# Designing a minibinder for a DUF4440 domain-containing protein

The target, a DUF4440 domain-containing protein from Xanthomonadales: MSLIILERITVMNLSKQQGEIERLENEFWKSIMDGAPEVATAMLTEPAVMVSGHGANKFDHAAYTRMAKDGRYKLTAYEISGMDVVFPRDDVAVASYHVNQKFEQNGKPIEMEVYDTSTWVKLDDRWRCVMHTESAAAPGH

The starting binder, 70 residues long: SLEARRRALAKMTPEEILARVQQGPGGLFSEDNPAVVEERLRALGATPELRARVMRLFERYKREYDAARQ

Folding the sequences together gives this model.
Amino acid sequence: MSLIILERITVMNLSKQQGEIERLENEFWKSIMDGAPEVATAMLTEPAVMVSGHGANKFDHAAYTRMAKDGRYKLTAYEISGMDVVFPRDDVAVASYHVNQKFEQNGKPIEMEVYDTSTWVKLDDRWRCVMHTESAAAPGH
Amino acid sequence: SLEARRRALAKMTPEEILARVQQGPGGLFSEDNPAVVEERLRALGATPELRARVMRLFERYKREYDAARQ
Repeated sequence: MSLIILERITVMNLSKQQGEIERLENEFWKSIMDGAPEVATAMLTEPAVMVSGHGANKFDHAAYTRMAKDGRYKLTAYEISGMDVVFPRDDVAVASYHVNQKFEQNGKPIEMEVYDTSTWVKLDDRWRCVMHTESAAAPGH
Repeated sequence: SLEARRRALAKMTPEEILARVQQGPGGLFSEDNPAVVEERLRALGATPELRARVMRLFERYKREYDAARQ
């Protein structure tokens, strides 16, 4: 098999995998907006990690479901843009992207722009997210 | 630096500050524990007066939210 043909097959496979990660990211965000945490936990490792400027939180699926069900929060809209996916290994993907999100907190509407990353691992032929990070653009920085 | 953090806070309304410190894990969901919210205000460098103002807003919003669900 020629090196040109092998290179073309490799490029097609990476593009397909990037598209799959992009689809999974959107499904995860949609599950938050839909109030369907079981869709999200099906895409999470156990445990998984969430990180923001407030710290790191390691959680299992039951804890995720409680966080999604409890509290005074409702995601009402989101727009993902600028997504890029890096594959340091065939079974590891790192996505980075911008999100403009709208949510209600205490019943009050908030709009917020954030920069997020997600680390995915392929386990038993399925991609699962092990870590998600979020950075808000801070005023005065 | 503490000075830079205080300048950033001075540009924000109490409502904006509350929205920031009430973010849940990973920036999603909500943090509804008042002790955690107040500690986050302290970590941001908020003065005792500003912390009291934001905590009064937090408690007011909680009451309004709970009443709307009755």

The site on the target has a hydrophobic patch that includes Phe28, Trp29, Ile32, Met50, Tyr64 and Met67. Around it lie polar residues such as His54, Asp70, Arg72, Gln105, Asn106 and Lys108. The binder meets the patch with the loop following its second helix, while helices 2, 3 and 4 touch the rim.

All structures and binding changes here are computed predictions, not experimental observations. Each mutant carries one edit and is compared with the baseline, the best design up to that point.

## The loop after helix 2

Binder Ser30 only grazes the target's Arg72 and Tyr73. The thing to know about Ser30 to Tyr is that it is predicted to weaken the interaction greatly. The ring rests against target Arg72 and Gln105 and hydrogen-bonds to Asn106, but the binder moves, and its Gln22 and Gln23 lose contacts. Making room for the ring probably costs more than it earns.

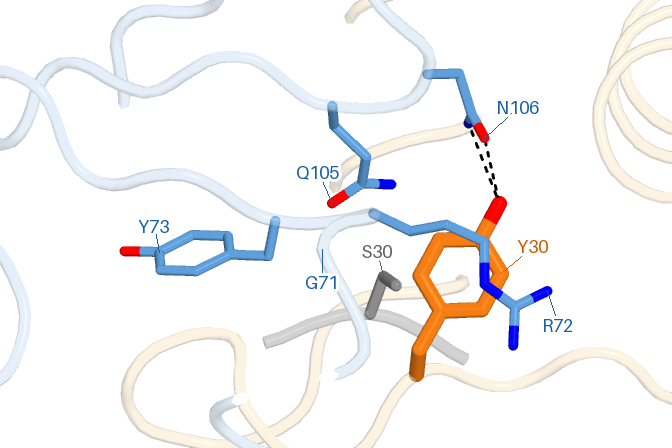
Ser30 to Tyr near target Arg72, Gln105 and Asn106, with the old side chain gray, the new one orange and the target's residues blue. Here and below, any dashes link polar atoms that lie close in one sampled model; some don't hold up in repeat predictions, and the text doesn't count them.

Binder Phe29 lies against target Tyr64, Met67, Ala68 and Tyr73. The predicted outcome of Phe29 to Ser is a large loss of binding. The mutant cannot be placed reliably on the target, presumably because a small polar group cannot replace a ring anchored among nonpolar side chains.

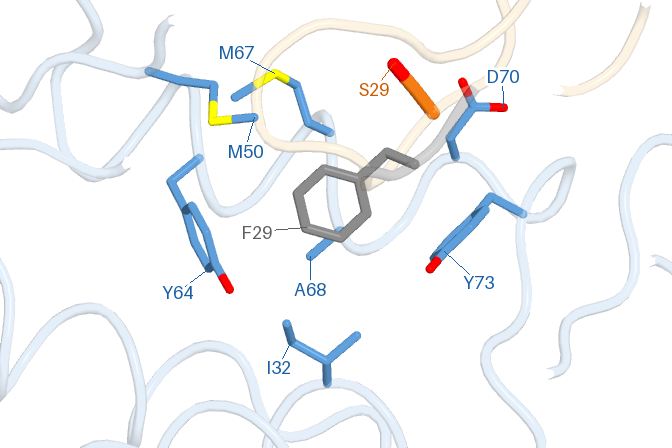
Phe29 to Ser, with target Tyr64, Met67, Ala68 and Tyr73.

Binder Gly26 makes only glancing contact with target Met50, Val51, Ser52 and Glu134. Gly26 to Leu: a better binder, by prediction. Leucine reaches target Phe28, Trp29, Ile32, Met50 and His132, and forms a backbone hydrogen bond with Glu134. It seems to fill a hydrophobic pocket that glycine leaves empty. The binder also resettles, bringing its Glu15, Glu16 and Ala19 against the target while its Gln22 gives up some contacts. This mutant becomes the baseline.

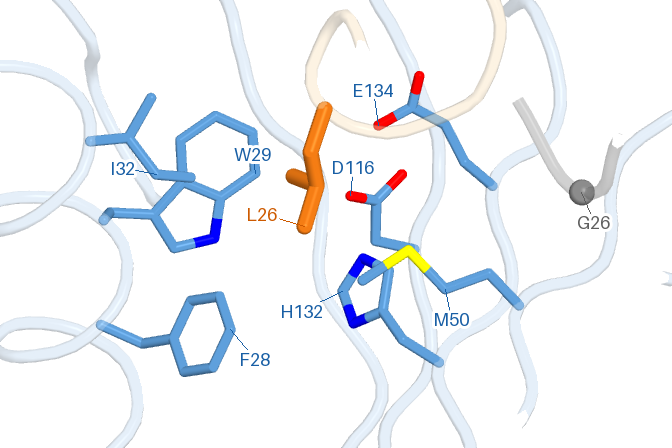
Gly26 to Leu among target Phe28, Trp29, Ile32, Met50 and His132, with the old binder laid onto the new pose.

## The loop and its flanking helices

Binder Gln22, in helix 2, hydrogen-bonds to target Gln105. If you edit Gln22 to Asn, predicted binding goes down sharply. The amide now bonds to target Tyr73 instead. One carbon shorter, it probably cannot reach its former partner.

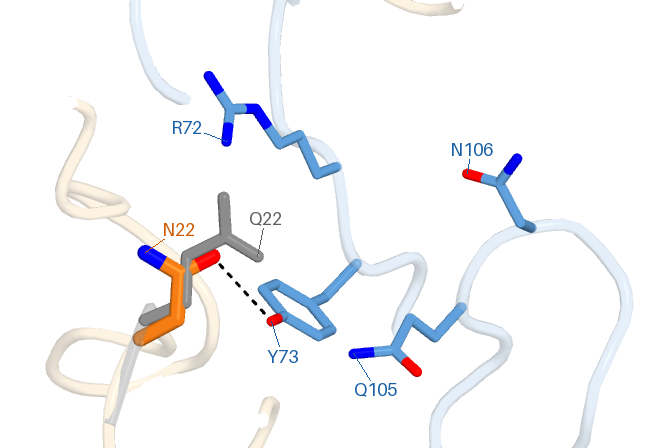
Gln22 to Asn, with target Tyr73 and Gln105.

In the loop, binder Pro25 sits against target Met50, Ser52 and Glu134. If Pro25 to Lys goes ahead, the baseline is expected to remain by far the better binder. No dependable arrangement of the complex emerges. Proline restricts the backbone and presents a compact nonpolar surface, and a long, charged lysine likely loses both advantages.

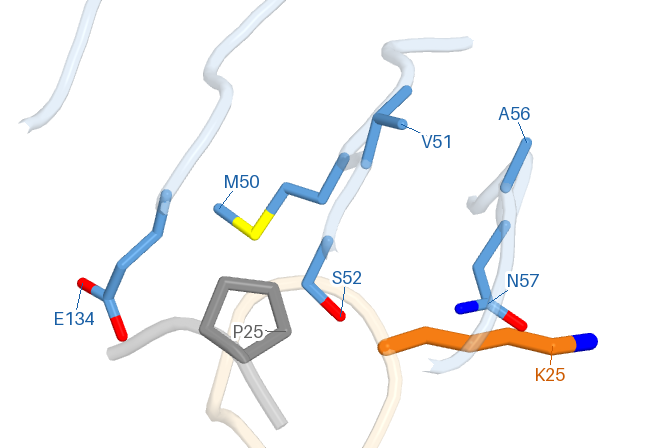
Pro25 to Lys near target Met50, Ser52 and Glu134, with the mutant laid onto the earlier design's pose.

Binder Tyr61, in helix 4, leans on target Asn106. According to the structural model, Tyr61 to Arg greatly decreases binding. The mutant's position on the target is uncertain. Something that tyrosine supplies is apparently missing, and a positive charge near target Lys108 may add to the cost.

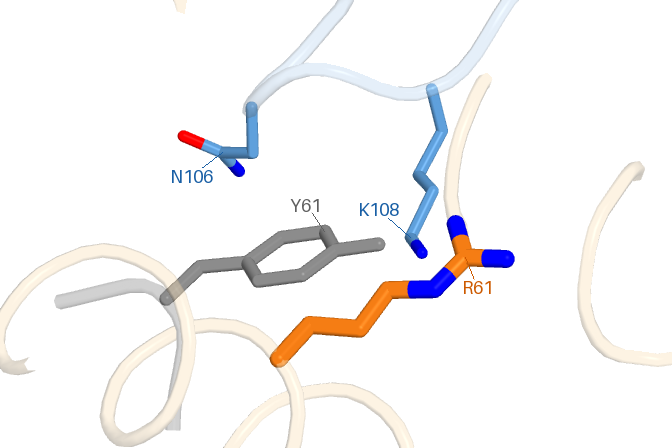
Tyr61 to Arg, with target Asn106 and Lys108.

Binder Leu26 occupies the pocket lined by target Phe28, Trp29, Ile32, Met50 and His132. The thing to know about Leu26 to Phe is that it weakens the modelled interaction. The ring keeps target Phe28 and His132 but exchanges the other contacts for Phe59 and Tyr64, and the bond to Glu134 disappears as the binder moves. With glycine too small and phenylalanine seemingly too bulky, the pocket appears to select for shape as well as hydrophobicity.

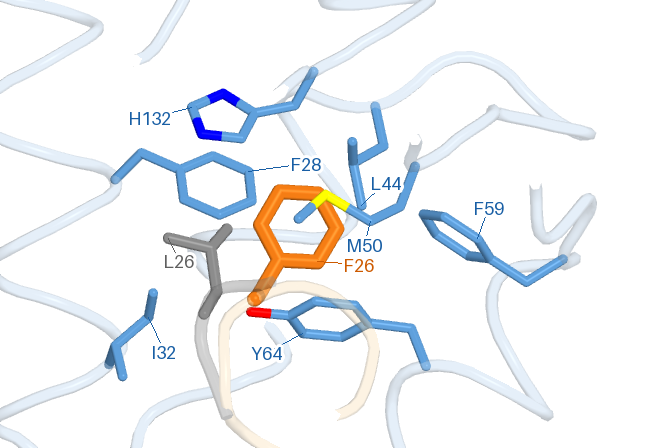
Leu26 to Phe among target Phe28, Phe59, Tyr64 and His132.

## Along helix 2 and into the loop

Binder Glu16 touches target Ile110. The computed outcome of Glu16 to Gln is no real change in binding. Glutamine keeps the contact, which suggests that it depends on the carbon chain the two residues share and not on charge. The baseline keeps Glu16.

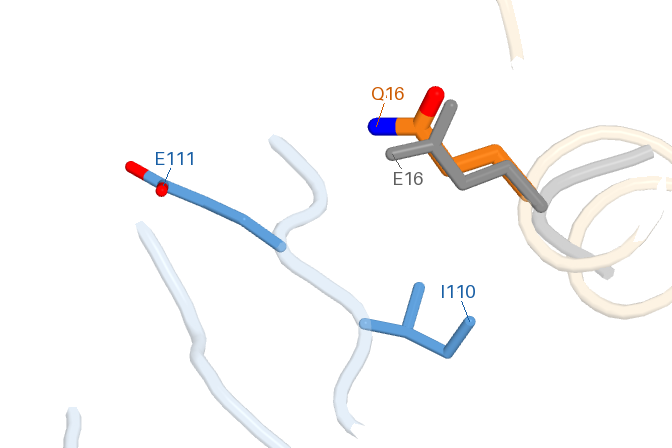
Glu16 to Gln, with target Ile110 and Glu111.

Binder Gly27 just brushes target Tyr73. Gly27 to Glu: a far worse binder in the prediction. The model finds no convincing way to seat it. The loop may need backbone angles that glycine adopts easily, or may have no room for a charged side chain.

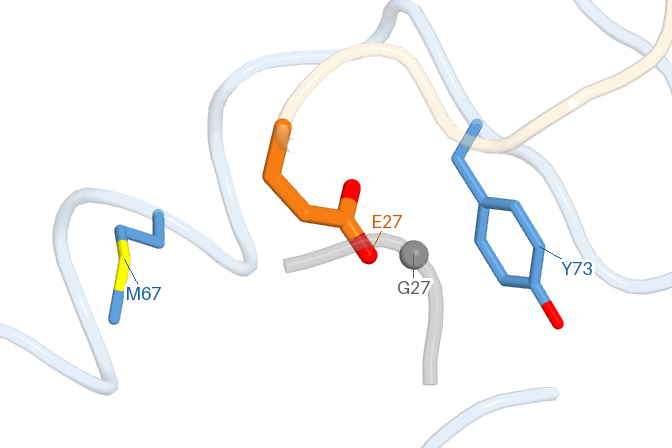
Gly27 to Glu near target Met67 and Tyr73, with the mutant laid onto the earlier design's pose.

Binder Val21 lies at the fringe of target His54. If you edit Val21 to Ser, predicted binding stays about where it is. Serine is just as marginal a contact, so this side chain probably contributes little. The edit is not carried forward.

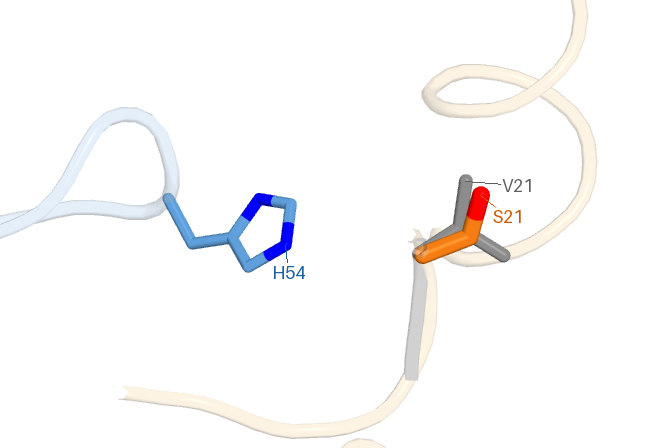
Val21 to Ser, with target His54.

## Around the target's Arg72

Binder Asp32 forms a salt bridge with target Arg72. If Asp32 to Asn goes ahead, the baseline is predicted to be much the better binder. The neutral amide hydrogen-bonds to target Asp70 and Arg72, but the binder is displaced, and helix 2 loses contacts with target Phe103, Lys108 and Ile110. The new bonds apparently do not replace a well-placed charge pair.

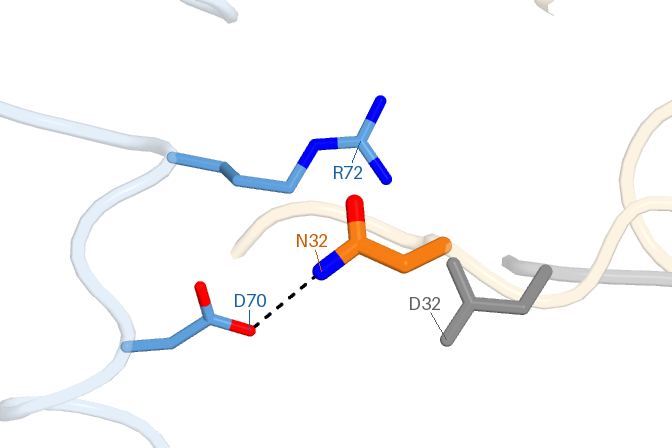
Asp32 to Asn, with target Asp70 and Arg72.

Another edit at that salt bridge keeps the charge and adds a carbon. According to the structural model, Asp32 to Glu decreases binding by a wide margin. The bridge to target Arg72 survives, yet binder Pro25, Leu26 and Leu28 lose contacts with target Glu134, Met50 and Met67, respectively. Together, the two mutants suggest that both charge and length matter, with aspartate holding the loop at a suitable distance.

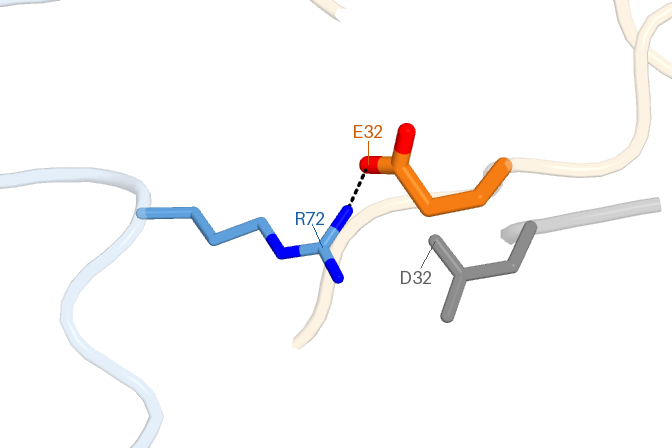
Asp32 to Glu, with target Arg72.

Binder Tyr65, in helix 4, lies against target Asp70 and Arg72 and hydrogen-bonds to Asp70. The thing to know about Tyr65 to Glu is that it is expected to weaken the interaction. Glutamate gains a salt bridge to target Arg72 but loses Asp70, which may repel it. A ring that engages both residues seems worth more than the extra charge pair.

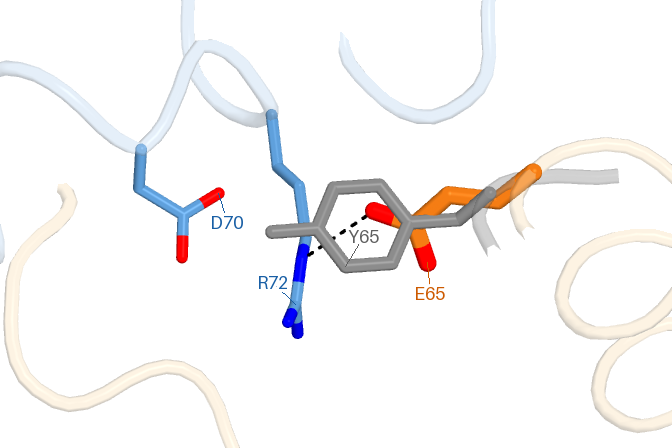
Tyr65 to Glu, with target Asp70 and Arg72.

## The rim and the hydrophobic patch

Binder Glu15, in helix 2, rests against target Lys108. The predicted outcome of Glu15 to Asp is a gain in binding. Aspartate keeps that contact, and binder Gln23 acquires a hydrogen bond to target Gln105. The shorter acid may let the helix settle more favorably, though the local contacts alone do not explain the gain. This mutant is the new baseline.

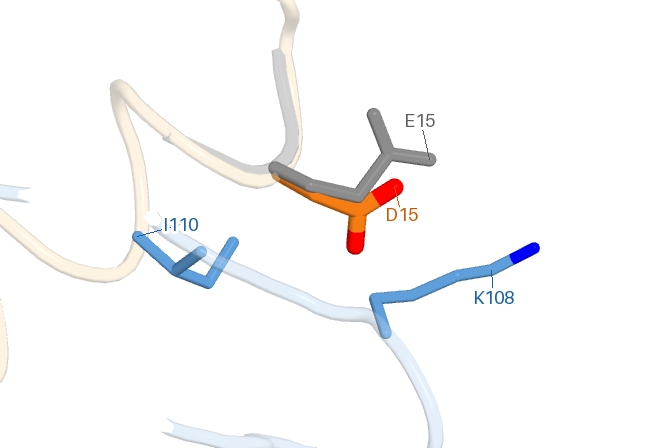
Glu15 to Asp, with target Lys108 and Ile110.

Binder Leu28 nestles against target Met50, Tyr64 and Met67. Leu28 to Arg: a much worse binder, as modelled. Arginine turns toward target Ile32 and Tyr73 and hydrogen-bonds to Tyr64. The binder changes position, and its Gln23 loses hold of target Gln105. A charged group is likely a poor fit between the target's methionines.

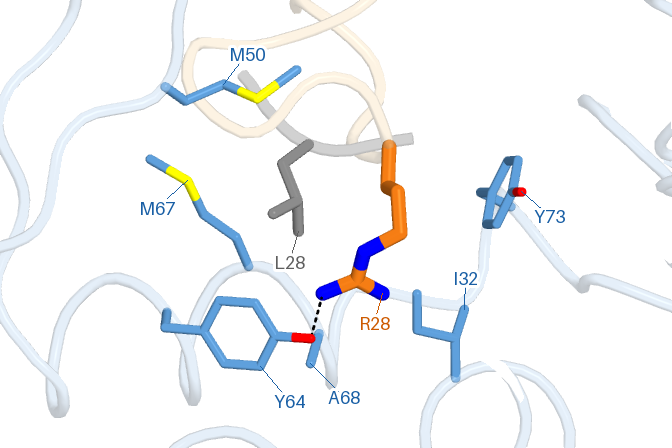
Leu28 to Arg among target Ile32, Met50, Tyr64, Met67 and Tyr73.

Binder Tyr61 still leans on target Asn106. If you edit Tyr61 to Phe, removing only the hydroxyl, computed binding drops steeply. The ring keeps its contact, but binder Gln22 and Gln23 both lose their hydrogen bonds to target Gln105. Since arginine also fares badly, tyrosine's ring and hydroxyl may be needed together. The hydroxyl has no evident bond to the target, so its role remains unclear.

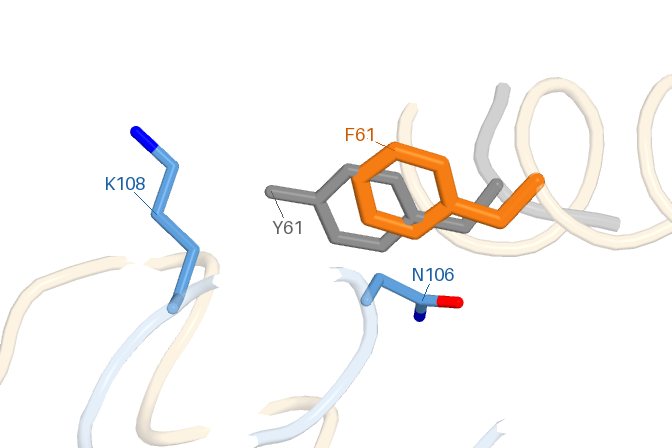
Tyr61 to Phe, with target Asn106 and Lys108.

Binder Arg40, in helix 3, lies against target His54. If Arg40 to Glu goes ahead, the baseline is expected to stay far ahead as a binder. Glutamate leaves target His54 and scarcely reaches Gly53. Binder Arg20 loses its backbone hydrogen bond to that histidine, although Val21 gains one, and binder Leu26 loses target Met50. Arginine's reach, and perhaps its charge, may steady this edge.

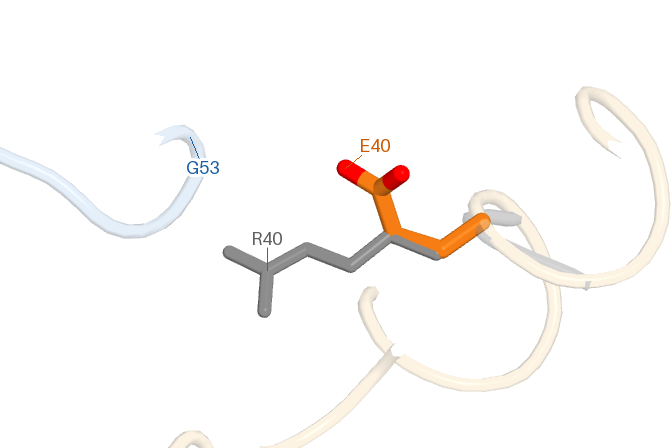
Arg40 to Glu near target Gly53, with the old binder laid onto the new pose.

## The interface as a whole

The best design carries Gly26 to Leu and Glu15 to Asp. It is predicted to bind far better than the starting binder, with a confidently modelled interface.

Its sequence: SLEARRRALAKMTPDEILARVQQGPLGLFSEDNPAVVEERLRALGATPELRARVMRLFERYKREYDAARQ

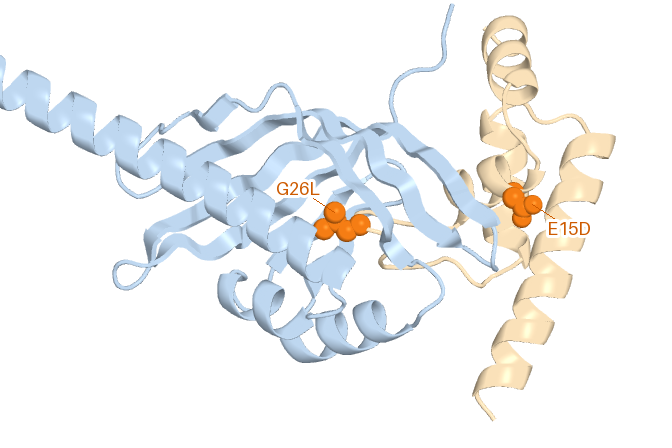
The final complex, with the target pale blue, the binder pale orange and the side chains that differ from the start as orange spheres.

The predictions favor a binder loop that fits the target's hydrophobic patch closely: proline at 25, leucine in the pocket at 26, glycine at 27, leucine at 28 and phenylalanine at 29. They disfavor charges at 25, 27 and 28, a small polar residue at 29, and bulky rings at 26 and 30.

At the rim, they favor precise lengths and chemistry: binder Asp15 beside target Lys108, Gln22 reaching target Gln105, Asp32 paired with target Arg72, and Arg40 against target His54. Helix 4 does best with tyrosines at 61 and 65, facing target Asn106 and the Asp70–Arg72 pair. Binder positions 16 and 21 tolerate the edits tried. Elsewhere, avoid assuming that a similar side chain or an added polar bond is harmless, since either can disturb modelled contacts some distance away.